Target, the FKBP-type domain of Arabidopsis thaliana peptidyl-prolyl cis-trans isomerase FKBP15-1: GDKIKVHYRGKLTDGTVFDSSFERGDPIEFELGTGQVIPGWDQGLLGACVGEKRKLKIPSKLGYGDNGSPPKIPGGATLIFDTELVAVN

Starting nanobody, numbered sequentially along the chain: QVQLVETGGGLVQPGGSLRLSCAASGFTFRSYIMGWARQVPGKGLEWVSYIDLLDMAHYQSSVKGRFTISRDNAKSTVYLQMNSLKPEDTAVYYCARAKYAREDEETTAVFEYWGQGTQVTVSS

All structures and binding outcomes here are computed predictions, and none comes from an assay.

## Step 1: Glu105 and Thr107

Mutating the binder's CDR3, Glu105 to Tyr and Thr107 to His, leaves predicted binding about the same. Position 105 only grazes target Lys61 either way. His107 trades threonine's packing on target Pro39 and hydrogen bond to the Lys61 backbone for a bond to the Gly63 backbone, which may compensate. The starting design remains the incumbent.

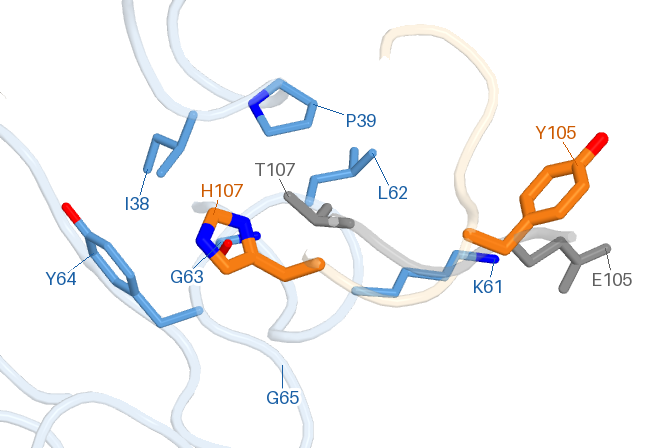
Thr107 to His and Glu105 to Tyr near Pro39, Lys61 and Gly63, with old side chains gray, new ones orange and target residues blue. The close-ups each come from a single predicted structure, whose polar contacts are dashed; the text goes by what most predictions agree on, which may be fewer bonds.

## Step 2: His58 and Lys99

His58 to Gln in CDR2, with Lys99 to Arg in CDR3, is predicted to improve binding. Position 58 exchanges packing on target Tyr64 for a hydrogen bond to the Gly68 backbone. Position 99 still rests on target Gly35, now joined by binder Tyr100. Neither mutation can be credited separately, and both carry forward.

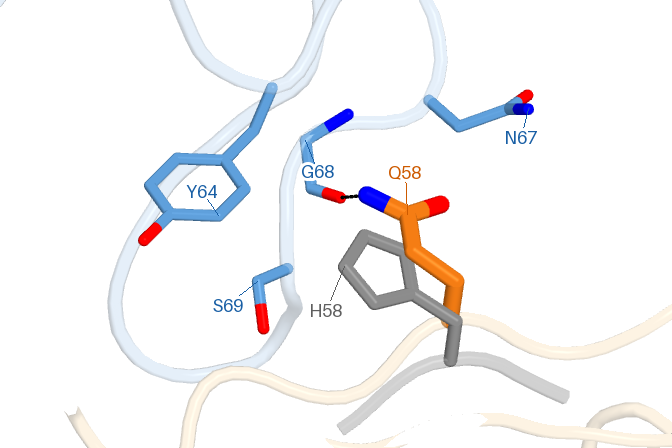
His58 to Gln beside target Tyr64 and Gly68.

## Step 3: Ser31

Ser31 to Arg in CDR1 has a neutral predicted effect. A hydrogen bond to the target's Glu29 backbone gives way to a salt bridge with its side chain. The like charge of nearby target Lys3, and binder Tyr32's lost contact with target Gln36, may offset that gain. Serine stays.

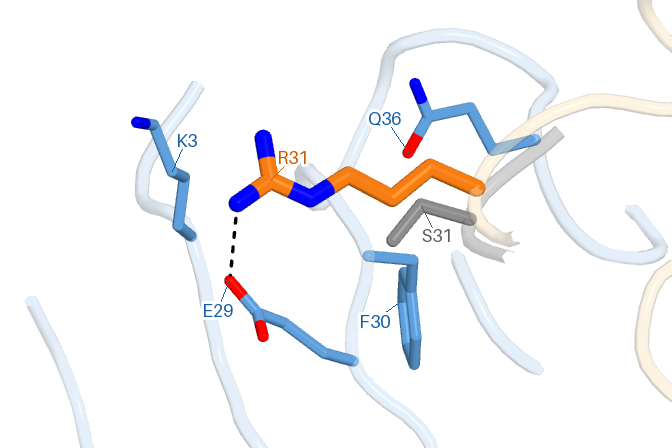
Ser31 to Arg with target Lys3 and Glu29.

## Step 4: Arg102

Arg102 to Ile in CDR3 is predicted to stabilize the complex. Arginine lies against target Pro39 and Leu62, isoleucine against Pro39 alone, but its neighbors gain: binder Tyr100 reaches Pro39, while Glu106 and the Thr107 backbone engage target Lys61. This nonpolar patch probably prefers an uncharged partner. Ile102 joins the incumbent.

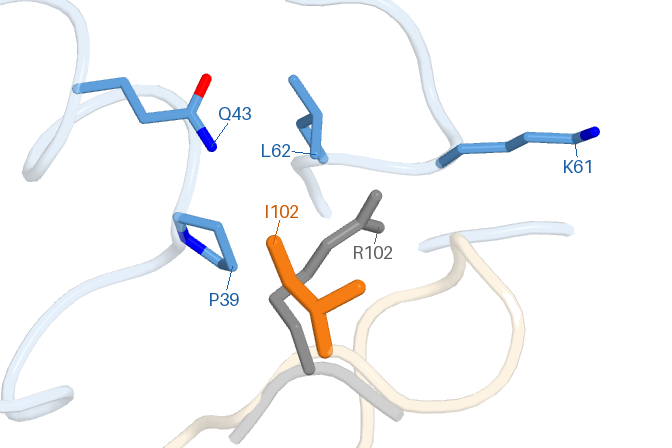
Arg102 to Ile near target Pro39 and Leu62.

## Step 5: Met56 and Glu106

Met56 to Thr in CDR2, with Glu106 to Gln, gives a poorer predicted binder. Methionine spans target Phe18, Tyr64, Ser69, Lys72 and Ile73, whereas threonine reaches only Tyr64, though with a hydrogen bond. Position 106 keeps its contact with target Lys61, so an underfilled pocket is the likelier cause. Neither mutation is kept.

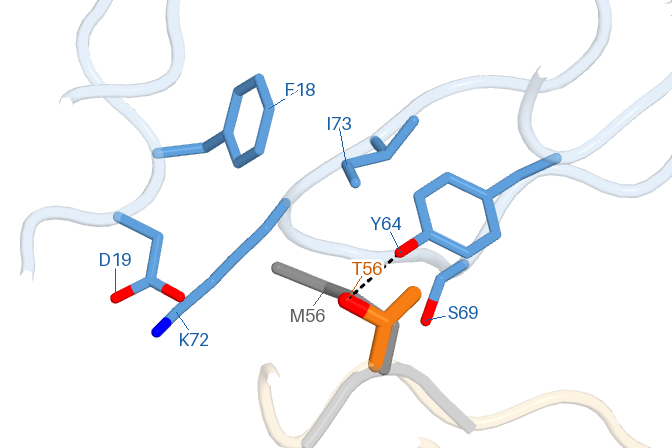
Met56 to Thr among target Phe18, Tyr64 and Ile73.

## Step 6: Arg30 and Tyr100

With Arg30 to Lys in CDR1 and Tyr100 to Arg in CDR3, the design is expected to be a much weaker binder. Lys30 loses the salt bridge to target Glu29. Arg100 keeps the backbone hydrogen bond to target Gly35 and reaches Tyr64, but leaves Val37 and Pro39. A charge plausibly suits this nonpolar stretch poorly, although both mutations may contribute. The incumbent stands.

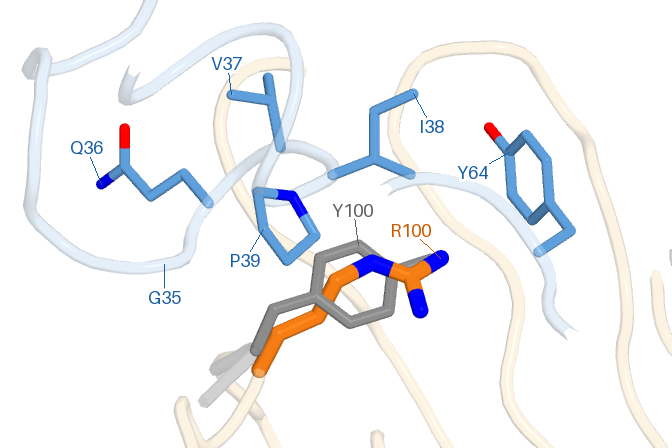
Tyr100 to Arg along target Gly35 through Pro39.

## Step 7: Thr107

Thr107 to Trp is predicted to impair binding. Tryptophan still touches target Pro39 but loses the hydrogen bonds to the Lys61 backbone, with no replacement such as His107 makes. Its bulk may also disturb the loop, since binder Ile102 and Glu106 lose their packing. Threonine stays.

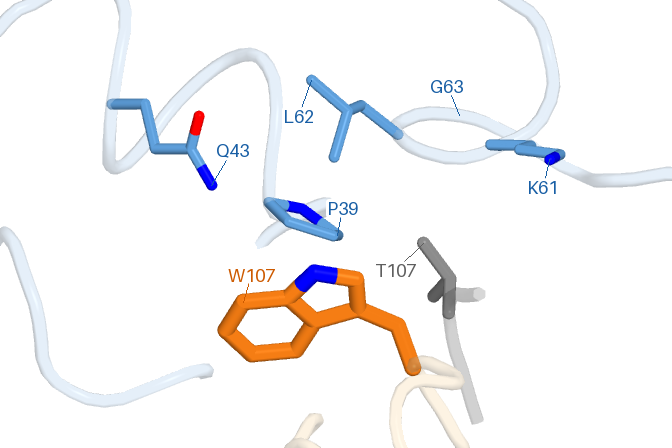
Thr107 to Trp beside target Pro39 and Lys61.

## Step 8: Ile102

Ile102 to Val makes no appreciable difference to predicted binding. Both side chains sit against target Pro39, so isoleucine's extra carbon appears dispensable. The incumbent keeps Ile102.

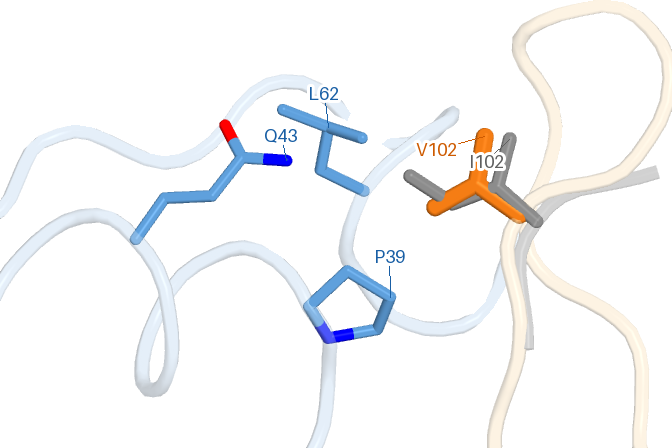
Ile102 to Val near target Pro39, Gln43 and Leu62.

## Step 9: Met56 and Tyr100

Together, Met56 to Tyr and Tyr100 to Trp are predicted to destabilize the complex severely. Tyr56 retains methionine's partners and adds a hydrogen bond to target Asp19, while Trp100 swaps target Pro39 for Tyr64. Binder Ser31 loses its bond to target Gln36. The contacts do not explain so large a drop, though the bigger rings may crowd the interface. Both are dropped.

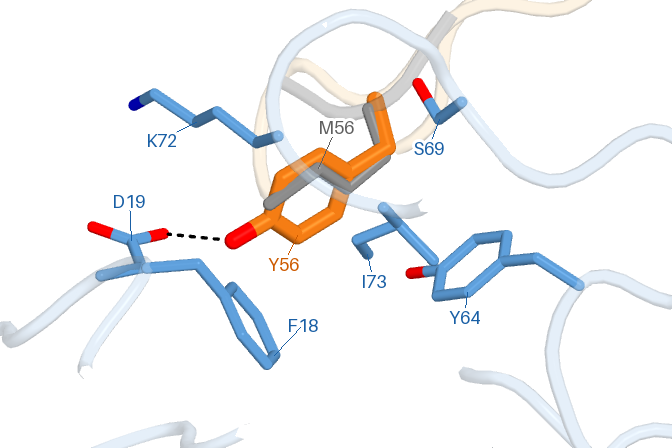
Met56 to Tyr among target Phe18, Asp19 and Tyr64.

## Step 10: Ser31 and Asp52

For Ser31 to Arg with Asp52 to Ser in CDR2, the predicted effect is strongly negative. Arg31 behaves as in step 3, where it is neutral on an earlier incumbent. That points to Ser52, which gives up aspartate's hydrogen bond and packing with target Tyr64, probably for lack of reach. The incumbent is unchanged.

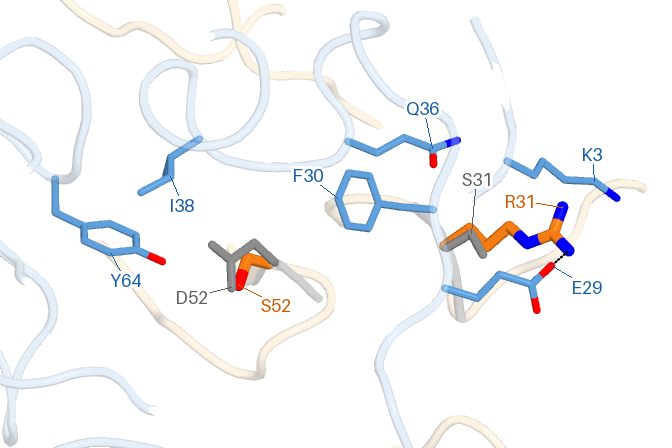
Ser31 to Arg and Asp52 to Ser with target Lys3, Glu29 and Tyr64.

## Step 11: Tyr100 and Glu106

Tyr100 to His plus Glu106 to Asp makes a far poorer predicted binder. The smaller, more polar His100 still touches target Gly35 but loses the backbone hydrogen bond there and the packing on Val37, Ile38 and Pro39. The shorter Asp106 no longer holds target Lys61. Either loss could loosen CDR3, and neither mutation carries forward.

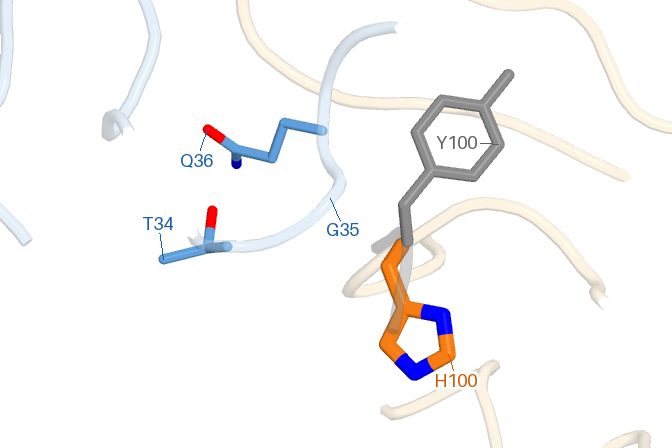
Tyr100 to His near target Thr34, Gly35 and Gln36, with the old binder overlaid on the new pose.

## Step 12: Ile33 and Leu53

Ile33 to Val in CDR1, with Leu53 to Met in CDR2, is expected to give a stronger binder. Position 33 only skims target Gly35 and Gln36 in either form. Leucine touches target Phe30, while the longer, flexible methionine adds Ile28 and Val37. This wider hydrophobic contact may outweigh the loss of binder Arg30's salt bridge, though neither mutation is tested alone. Both enter the incumbent.

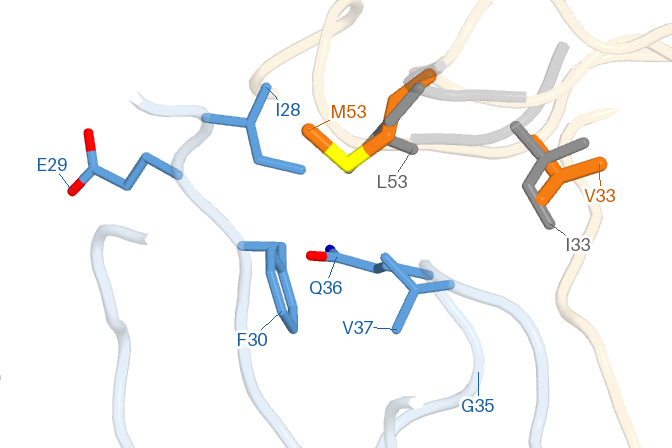
Leu53 to Met and Ile33 to Val near target Ile28, Phe30, Gln36 and Val37.

## Step 13: Ser31 and Tyr100

The predicted effect of Ser31 to Ile with Tyr100 to Phe is negative. Ile31 loses the hydrogen bond to the target's Glu29 backbone and leans on Gln36 instead. Phe100 preserves tyrosine's contacts. The cost could lie in the missing ring hydroxyl, or in Ile31 offering no polar substitute as arginine does. The incumbent stands.

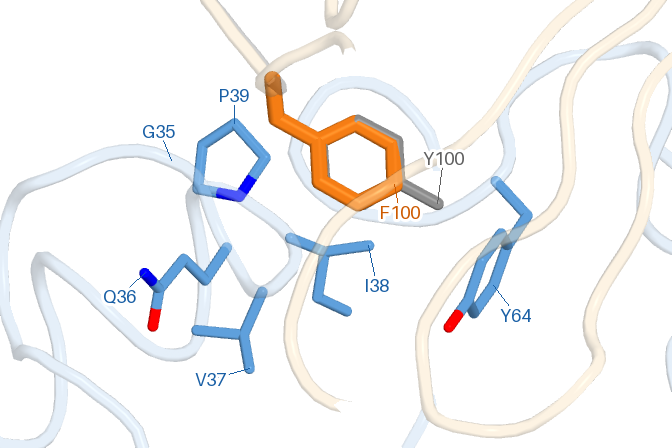
Tyr100 to Phe beside target Val37, Ile38 and Pro39.

## Step 14: Ile102

Predicted binding holds level with Ile102 to Trp. The ring keeps the incumbent's contacts with target Pro39 and Leu62 and adds Lys61. In a possible trade-off, binder Glu106 leaves that lysine and Thr107 loses a hydrogen bond to target Gly63. Isoleucine stays.

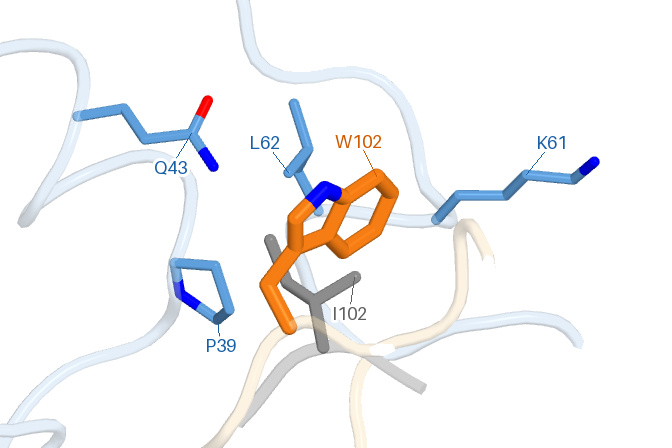
Ile102 to Trp with target Pro39, Lys61 and Leu62.

## Step 15: Tyr32 and Ile102

Tyr32 to His in CDR1, with Ile102 to Leu, yields a comparable predicted binder. His32 stays against target Gln36 and adds a hydrogen bond, without evident benefit. Leucine covers target Pro39 and Leu62 as isoleucine does. Neither is adopted.

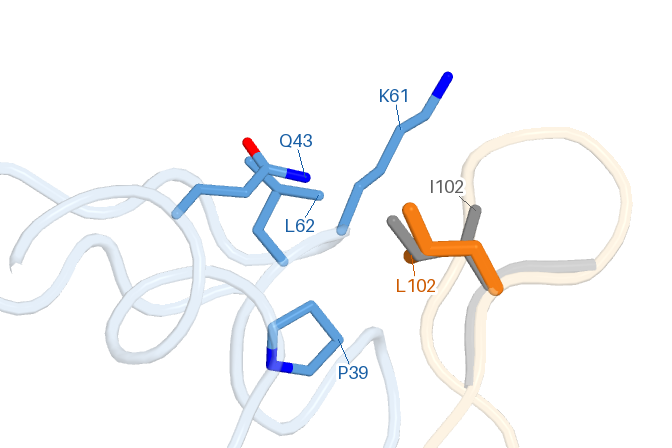
Ile102 to Leu near target Pro39 and Leu62.

## Step 16: Gln58 and Ile102

Combining Gln58 to Phe and Ile102 to Trp is predicted to impair binding greatly. Trp102 repeats its contacts from step 14, where it is neutral alone, which implicates Phe58. The incumbent's glutamine now hydrogen-bonds to the target's Tyr64 backbone. Phenylalanine can only pack against that residue, and binder Asp52 loses its own packing there. Both mutations are set aside.

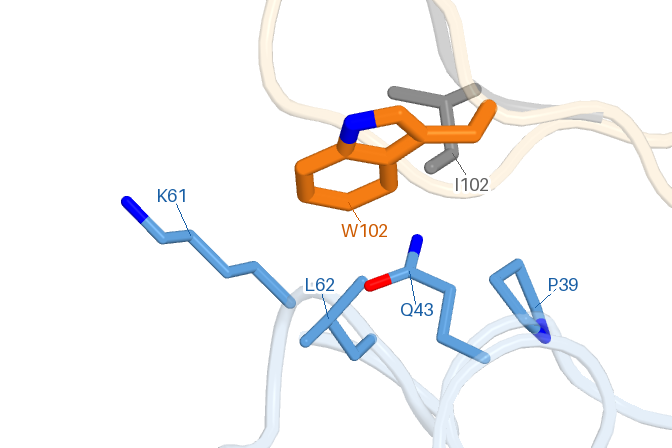
Ile102 to Trp beside target Pro39, Gln43, Lys61 and Leu62.

## Final design and target preferences

The best design is the incumbent from step 12, a far better predicted binder than the start, with a confidently modelled interface. It carries Ile33 to Val, Leu53 to Met, His58 to Gln, Lys99 to Arg and Arg102 to Ile.

Final sequence: QVQLVETGGGLVQPGGSLRLSCAASGFTFRSYVMGWARQVPGKGLEWVSYIDMLDMAQYQSSVKGRFTISRDNAKSTVYLQMNSLKPEDTAVYYCARARYAIEDEETTAVFEYWGQGTQVTVSS

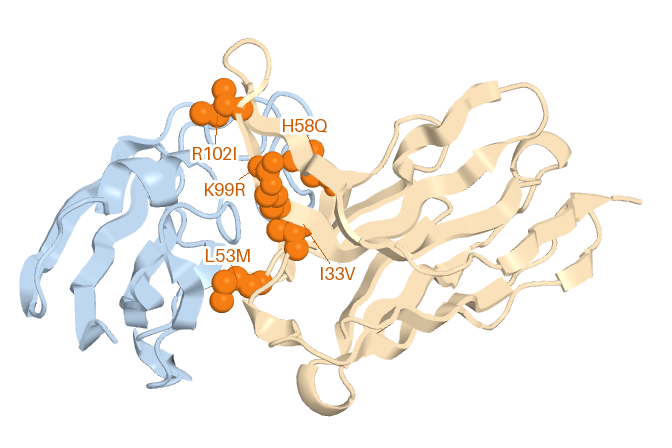
The final complex, with the target pale blue, the binder pale orange and side chains that differ from the start as orange spheres.

The predictions favor an interface carried by CDR2 and CDR3, though many preferences rest on paired mutations. In CDR2 they favor flexible hydrophobic side chains, with Met53 against target Ile28, Phe30 and Val37, and Met56 among target Phe18, Tyr64 and Ile73. Beside these, binder Asp52 and Gln58 supply hydrogen bonds to target Tyr64.

In CDR3 they favor Tyr100 along target Gly35 through Pro39, a hydrophobic residue of almost any size at 102, and a side chain at 107 that can hydrogen-bond to the target backbone. CDR1 tolerates some polar substitutions at 31 and 32. The choices to avoid are arginine at 102, tryptophan at 107, and probably serine at 52 and phenylalanine at 58. Met56 and Tyr100 are best left in place, since every variant replacing either is a poorer predicted binder.